Scientist: The target is an ANTAR domain-containing protein from Kineococcus: MLAVDGAVVSVAGRDAWRLPVGASDDAAAAAERWRFTVGQGPGGGDGAAEPLVVDADGLRTRWPALHDQLRRHTPFRSTVTLPLRLLLPGGATGPGVLDLHLHRERPLAPPGPGAAPLDLGPARRVAALVGAGLDATGAGATGAGAGEGHGEPDWMDAPTARARQRVWMVISMAQQVLAVERADALALLRATAYVQDRTLEDLAEDVVAGRTPLGSLRG

The starting nanobody, numbered sequentially rather than by an antibody scheme, is: EVQLVESGGGLVQPGGSLRLSCAASGFTISSYYMGWFRQAPGQEREFVALISSSGGSTDYSDSARGRFTISRDNAKNTVYLQMNSLKPEDTGVYFCAAIGFNYGGPPGPQMYWGQGTQVTVSS

This is the structural model for those sequences.
């Protein structure tokens, strides 16, 4: 039995970009924001091709910056990352990612002597249910009236998606202000967020409020 | 070809009002967050307002909050900025932008900028 304590669903994009579109609670949303802020984590940016089960030691050795932020800011100690298929705007399906977060340091208890194979069937079933649930809520939540699900999924307006799109806006502003390419703007913003011990989402809020000038980020 | 075309700028006295429009072509704005930005001479471009794809959520800079209202009409493929109680410090070129996630198109998040419309607030 896989005991899940938090979950995040993201749309996977090209160039390792994810759009988080749902989180089970604030701790799960924070875990995703820290993953994006430090630029580390299971499954990379192009989405997970295979399920990936990572215990606390695996996080510490493979993604030390993420491990540190998860321990400092969340109750989560291990993860299971799974591929999804999601309904995208325009009606096509595309790749998504389900991140499952657990308080326990090992996501699955090892079997007794002679170690049995890890069974990911339950986690795959959760991923399928989450994907189906997002499709259903996208159809019904446009504010256009009953029966008006028209292929524009409602998850584009989810709180996690709104926060990330604000960061993307700030990256584009940084490109303009600093005259750099998108990857360099993101790297500079990540470095700034790291020095300030903040998520990119928190930094972006200050930028959009007018409290943090982008020209001051690099000399 | 994707275009965002701003209009409605002009000269106005302090305390006055203007309504900016941004008409999109080559794509539909219904799945995009839409934003307004401004740039005064010698200053960096700054955020003014943002509206979610459905219109259900809005954000404003501290300087715009309470005076400016962003809205959208997805049927007309247009976003608006109503600017009230204008001040000389609101002077600048105002840009419309669209931010979306287009899985089938160019890599990464999609960001389109308009060419800008001049707003001048002076007595």
């Amino acid at each position: 039995m896989l005991a899940v304590d938090g979950a995040v669903v993201s749309v996977a994009g090209r160039d390792a970009w994810r759009l988080p579109v749902g989180a089970s609670d604030d701790a799960a949303a924070a875990a995703e924001r820290w993953r994006f802020t430090v630029g580390q984590g299971p499954g990379g940016g192009d989405g997970a091709a295979e399920p990936l089960v990572v215990d606390a030691d695996g996080l510490r050795t493979r993604w030390p910056a993420l491990h540190d932020q998860l321990r400092r800011h969340t109750p989560f100690r291990s993860t299971v990352t799974l591929p999804l298929r999601l309904l995208l705007p325009g009606g096509a399906t595309g790749p998504g990612v389900l991140d499952l977060h657990l308080h326990r340091e090992r996501p699955l208890a090892p079997p007794g002597p002679g170690a049995a194979p890890l069974d990911l069937g339950p986690a795959r079933r959760v991923a399928a249910l989450v994907g189906a649930g997002l499709d259903a809520t996208g159809a019904g939540a446009t504010g256009a009236g009953a029966g008006e699900g028209h292929g524009e999924p409602d998850w584009m307006d989810a709180p996690t998606a709104r926060a990330r799109q604000r960061v993307w806006m700030v990256i584009s502003m940084a490109q303009q202000v600093l005259a750099v390419e998108r990857a360099d703007a993101l790297a500079l913003l990540r470095a700034t967020a790291y020095v300030q011990d903040r998520t990119l989402e928190d930094l972006a809020e200050d930028v959009v409020a007018g409290r943090t000038p982008l020209g001051s980020l690099r000399g | 070809e994707v275009q965002l075309v701003e209009s409605g700028g002009g000269l106005v006295q302090p305390g006055g009002s203007l309504r900016l429009s941004c008409a999109a072509s080559g794509f539909t704005i219904s799945s995009y967050y839409m934003g307004w930005f401004r740039q005064a001479p010698g200053q960096e471009r700054e955020f003014v307002a943002l509206i979610s794809s459905s219109g259900g959520s809005t954000d404003y800079s501290d300087s715009a909050r309470g005076r400016f209202t962003i809205s959208r009409d997805n049927a007309k493929n247009t976003v608006y900025l109503q600017m009230n109680s204008l001040k000389p410090e609101d002077t600048g070129v105002y840009f419309c932008a669209a931010i979306g996630f287009n899985y089938g198109g160019p890599p990464g998040p999609q960001m389109y900028w308009g060419q800008g419309t001049q707003v001048t607030v002076s007595s």

Colleague: All structures and effects on binding here are computed predictions, with nothing measured.

Scientist: Binder Leu50 in CDR2 rests on target Met169, and Phe101 in CDR3 on target Val11, Leu19 and Trp168. Would Leu50Ile with Phe101Val make the binder better?

Colleague: Probably not; it looks worse in the prediction, so the starting sequence remains the working design. Ile50 keeps its contact, but Val101 loses target Val11. The smaller side chain may underfill that hydrophobic patch, though either mutation could be responsible.

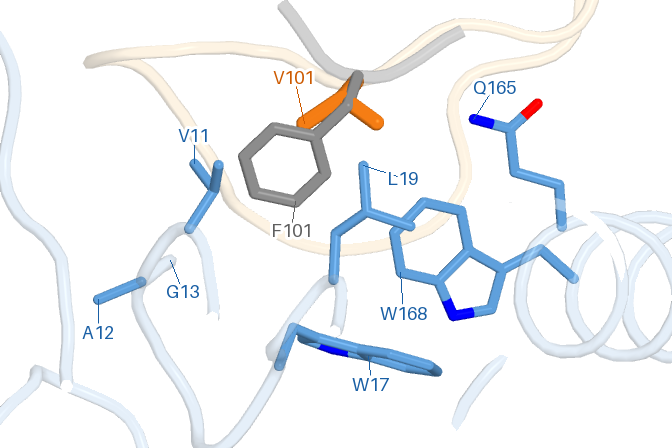
Phe101Val near target Val11, Leu19 and Trp168, with the old side chain gray, the new one orange and target residues blue. Throughout, dashed lines are the polar contacts of just the one model drawn; a bond that most other predictions lack is treated as absent in the text.

Scientist: Binder Ser52 in CDR2 grazes target Asp157, and Met111 in CDR3 lies against target Ser172. I'm curious whether Ser52His with Met111Tyr holds the target more firmly.

Colleague: No, less firmly, by prediction. His52 meets target Arg162, while Tyr111 lies against target Ser172 and Trp168, hydrogen-bonding to the latter's backbone. These added contacts don't explain the decline, and neither mutation is kept.

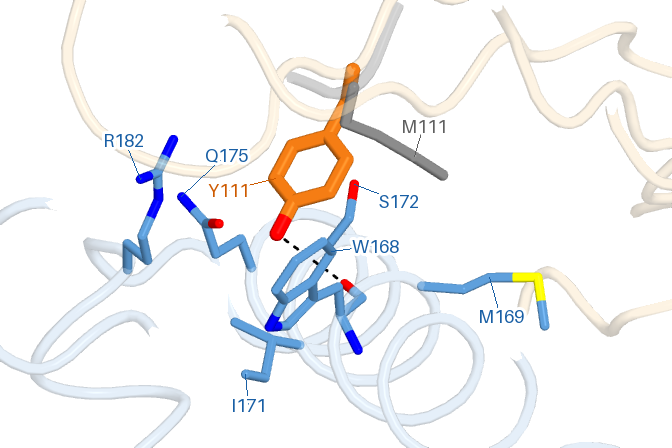
Met111Tyr beside target Trp168, Ser172 and Arg182.

Scientist: Binder Ser54 in CDR2 hydrogen-bonds to target Asp157, and Phe101 covers its hydrophobic patch. What is your best estimate: does Ser54Asp with Phe101Ser strengthen, weaken or preserve binding?

Colleague: It weakens it greatly, by this estimate, and the variant is dropped. The binder can't be placed reliably, so there are no contacts to read. Plausibly Asp54 repels target Asp157, while serine gives up the ring's hydrophobic surface.

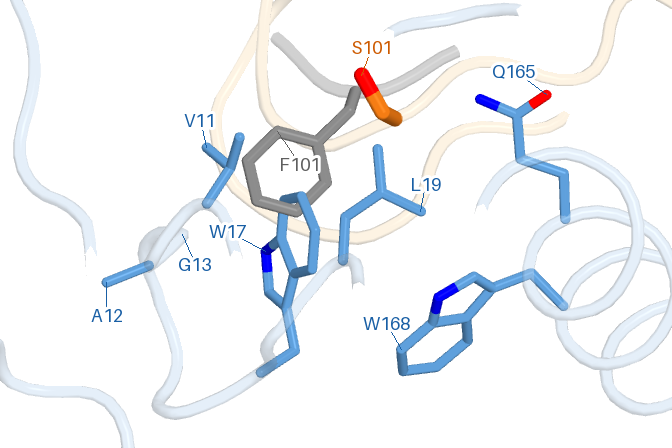
Phe101Ser with target Val11, Leu19 and Trp168.

Scientist: What happens to affinity when Met111Phe alone replaces the binder methionine that touches target Ser172?

Colleague: Predicted affinity rises, and this becomes the working design. Phe111 keeps that contact and adds target Trp168 and Arg182, so a rigid ring probably fills the space better. Tyrosine has a ring too, which suggests the earlier variant suffered from its hydroxyl or from Ser52His.

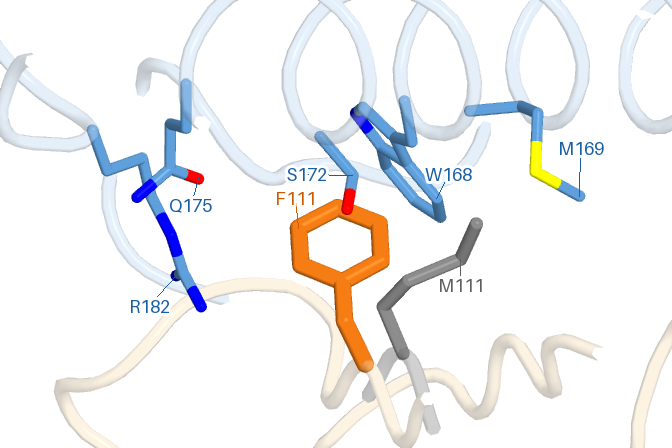
Met111Phe among target Trp168, Ser172 and Arg182.

Scientist: Binder Tyr33 in CDR1 hydrogen-bonds to the target's Met156 backbone and leans on its Arg162 and Gln165. Tyr103 in CDR3 touches target Val11 and Leu88. Would Tyr33Trp with Tyr103Glu improve the binder?

Colleague: Probably not; it looks far worse and is set aside, with no dependable predicted arrangement. Tryptophan lacks the hydroxyl and may be too bulky, while glutamate would put a charge against nonpolar residues. Either could be costly.

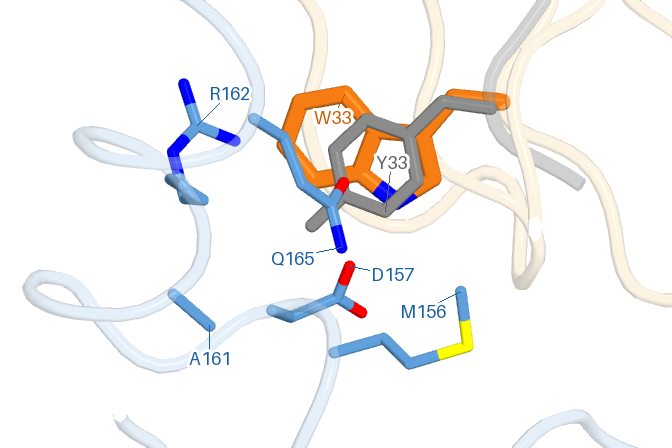
Tyr33Trp with target Met156, Arg162 and Gln165.

Scientist: Binder Ser53 in CDR2 only brushes target Met156 and Asp157. I'd like your insight on whether Ser53Lys binds more firmly than the working design.

Colleague: No, much less firmly in the prediction, so serine stays. Lys53 forms a salt bridge with target Asp154, and its backbone hydrogen-bonds to target Asp157. Those favorable-looking contacts leave the loss unexplained: a new charge pair doesn't guarantee a gain.

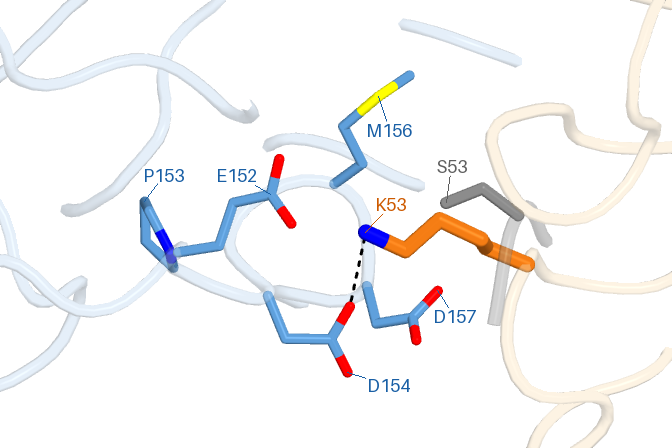
Ser53Lys near target Asp154, Met156 and Asp157.

Scientist: In the binder's CDR3, Ile99 sits on target Trp168 and Met169, and Gly105 skims target Arg14. Could you estimate whether Ile99Leu with Gly105Asn strengthens, weakens or preserves binding?

Colleague: It strengthens it, by this estimate, and both join the working design. Leu99 keeps both contacts and adds target Gln165, while Asn105 has no lasting partner. Elsewhere, binder Phe47 and Leu50 gain hydrophobic contacts, and Tyr103 and Pro109 each lose an interaction. Leucine's branching may suit this target helix better, but Asn105 could also matter by reshaping the loop.

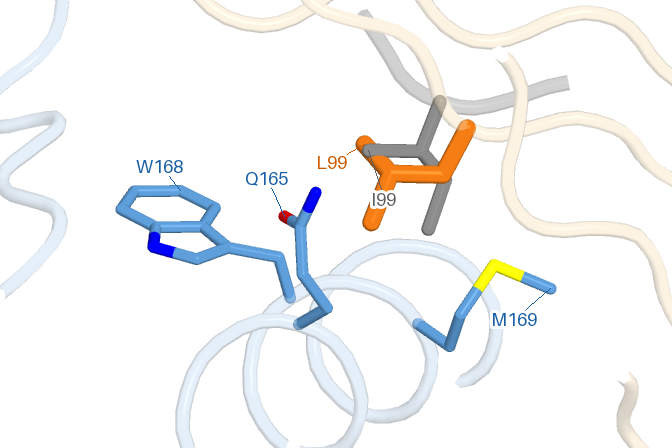
Ile99Leu against target Gln165, Trp168 and Met169.

Scientist: Binder Pro106 in CDR3 rests against target Arg14. What happens to affinity with Pro106Phe?

Colleague: Computed affinity falls, so proline is retained. Phe106 still meets Arg14, but binder Phe47 loses target Val170 and Val207, and binder Leu50 loses target Val208. Although binder Phe101 and Pro109 regain contacts, proline's rigidity may support a better overall fit.

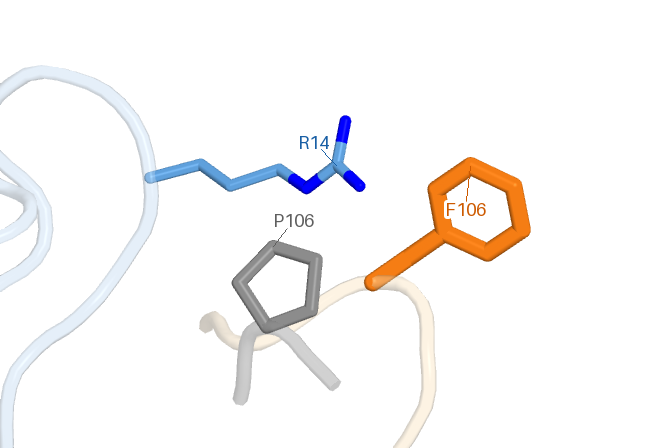
Pro106Phe beside target Arg14, with the old binder overlaid on the new pose.

Scientist: Binder Ser53 now lightly contacts target Glu152, Met156 and Asp157, while Phe111 touches target Trp168, Ser172 and Arg182. Would Ser53Trp with Phe111Pro make a better binder?

Colleague: Probably not; the prediction is worse, and neither is kept. The binder shifts, with Trp53 against target Met156 and Gln165, and Pro111 out of reach of target Trp168. Losing the aromatic ring at 111 may hurt, as may extra bulk at 53, which would fit the lysine result.

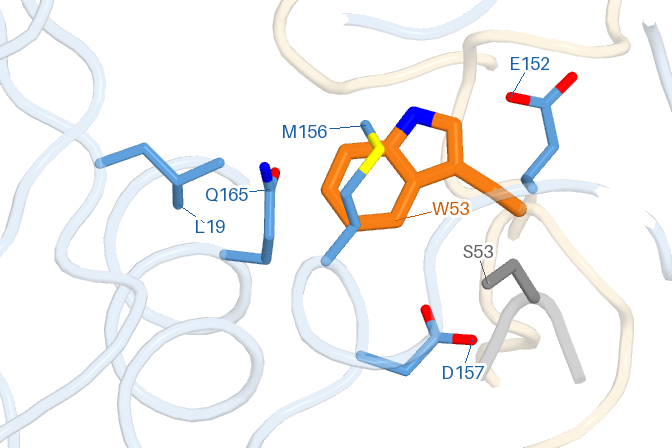
Ser53Trp near target Met156, Asp157 and Gln165.

Scientist: Binder Ser54 hydrogen-bonds to target Asp157, whereas Gln110 in CDR3 has no consistent target contact. I'm curious whether Ser54Arg with Gln110Pro leaves the target more firmly bound.

Colleague: Yes, more firmly, as modelled, and both enter the working design. Arg54 forms a salt bridge with target Asp154 and bonds to Asp157 through its own backbone, while Pro110 just grazes target Arg182. The binder shifts, its Gly100 gaining a backbone hydrogen bond to target Gln165 as its Phe47 and Leu50 shed some contacts. Arginine plausibly complements the acidic patch, and proline may stiffen CDR3, but their effects can't be separated.

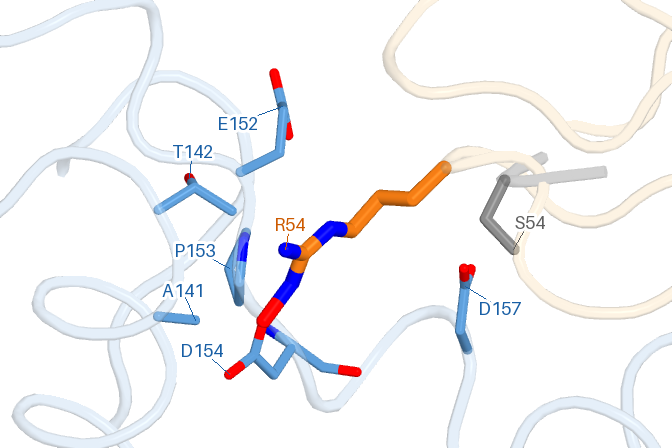
Ser54Arg beside target Glu152, Asp154 and Asp157.

Scientist: Binder Ser31 in CDR1 brushes target Pro89, Glu152 and Met156, and Phe101 now nestles against target Leu19, Trp155, Met156 and Gln165. By your estimate, does Ser31Val with Phe101Ile strengthen, weaken or preserve binding?

Colleague: It is expected to weaken it sharply, so both are discarded. Val31 settles on target Pro89, but Ile101 keeps only target Leu19 and Met156. Every variant replacing Phe101 fares worse, suggesting its broad ring matters, though each carries a second mutation.

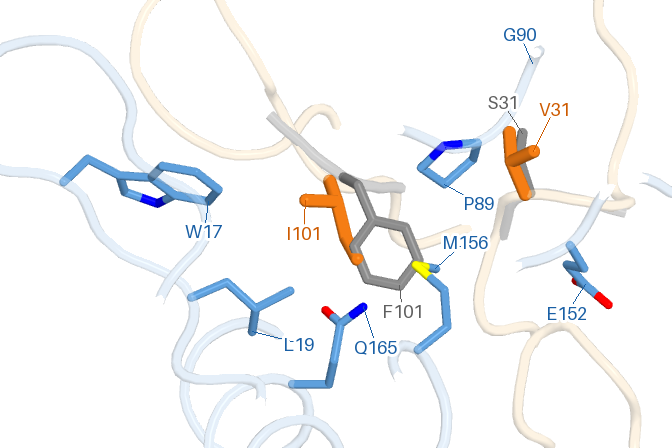
Phe101Ile and Ser31Val with target Leu19, Pro89, Met156 and Gln165.

Scientist: Binder Gly100 in CDR3 makes that backbone hydrogen bond to target Gln165. What does Gly100Leu do to affinity?

Colleague: Predicted affinity falls steeply, and glycine stays. Leu100 loses the bond and finds no stable contact, while its neighbors Leu99 and Phe101 lose target Met169 and Trp155, respectively. The loop probably needs glycine's small size or backbone freedom to seat them.

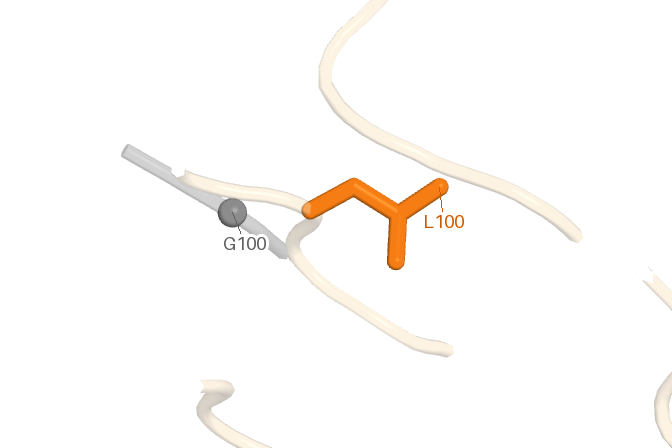
Gly100Leu, with no target residue near enough to be drawn.

Scientist: Binder Pro107 in CDR3 lies against target Arg182 and hydrogen-bonds to it through the backbone. Would Pro107Tyr make the binder better?

Colleague: Probably not; it looks about unchanged in the prediction, so the working design stands. Tyr107 loses the packing but keeps the hydrogen bond, suggesting that the backbone matters more here than the side chain.

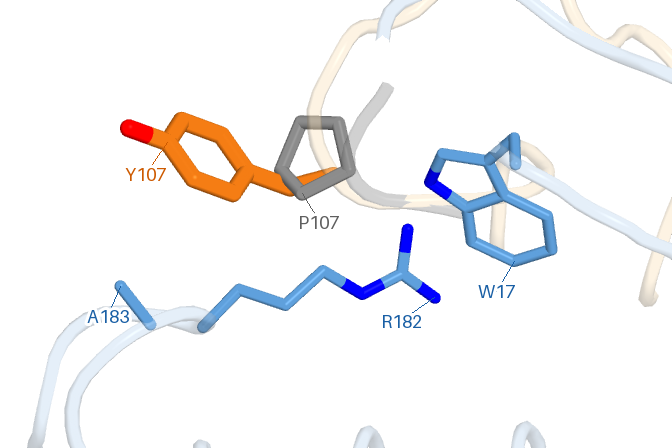
Pro107Tyr near target Trp17, Arg182 and Ala183.

Scientist: In CDR3, the backbones of binder Gly104 and Pro109 hydrogen-bond to target Arg14 and Arg182, respectively, and Pro109 also rests on target Trp168. I wonder whether Gly104Gln with Pro109Tyr grips more firmly.

Colleague: No, far less firmly, by prediction, and neither is adopted. Gln104 keeps its bond, but Tyr109 loses its own and scarcely reaches Trp168. Binder Gly100 and Pro107 lose their backbone bonds too, so one or both mutations probably distort the loop.

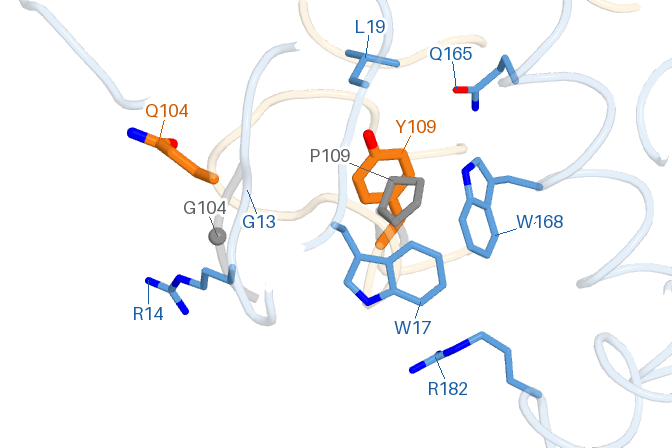
Pro109Tyr and Gly104Gln with target Arg14, Trp168 and Arg182.

Scientist: Which design comes out best overall?

Colleague: The one carrying Ser54Arg, Ile99Leu, Gly105Asn, Gln110Pro and Met111Phe, predicted to be far better than the start, with a confidently modelled interface: EVQLVESGGGLVQPGGSLRLSCAASGFTISSYYMGWFRQAPGQEREFVALISSRGGSTDYSDSARGRFTISRDNAKNTVYLQMNSLKPEDTGVYFCAALGFNYGNPPGPPFYWGQGTQVTVSS

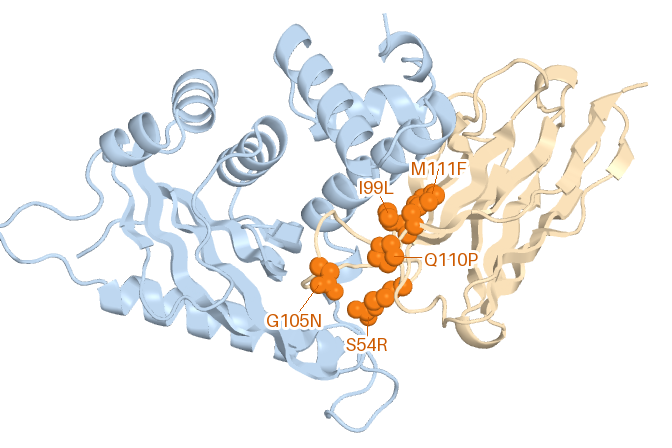
The final complex, with the target pale blue, the binder pale orange and side chains that differ from the start as orange spheres.

Scientist: So what does this target want from a binder?

Colleague: The predictions favor hydrophobic cover for the target helix around Trp168, Met169 and Met173, supplied by binder Phe37, Phe47, Leu50, Leu99, Pro109, Phe111 and Trp113. Phenylalanine at 111 is the only gain traced to a single mutation. They also favor keeping the binder's aromatic Tyr33, Phe101 and Tyr103. Charges are paired as well: binder Arg54, Asp59 and Asp62 meet target Asp154, Arg166 and Arg211, respectively, though the last two pairs are never varied.

The binder is expected to do best with a small serine at 53, glycine at 100 and proline at 106, while 107 tolerates tyrosine. The predictions argue against shrinking Phe101, placing acids beside acidic or nonpolar target patches, and adding bulk that disturbs CDR3's backbone hydrogen bonds, although the first two cautions rest on paired mutations.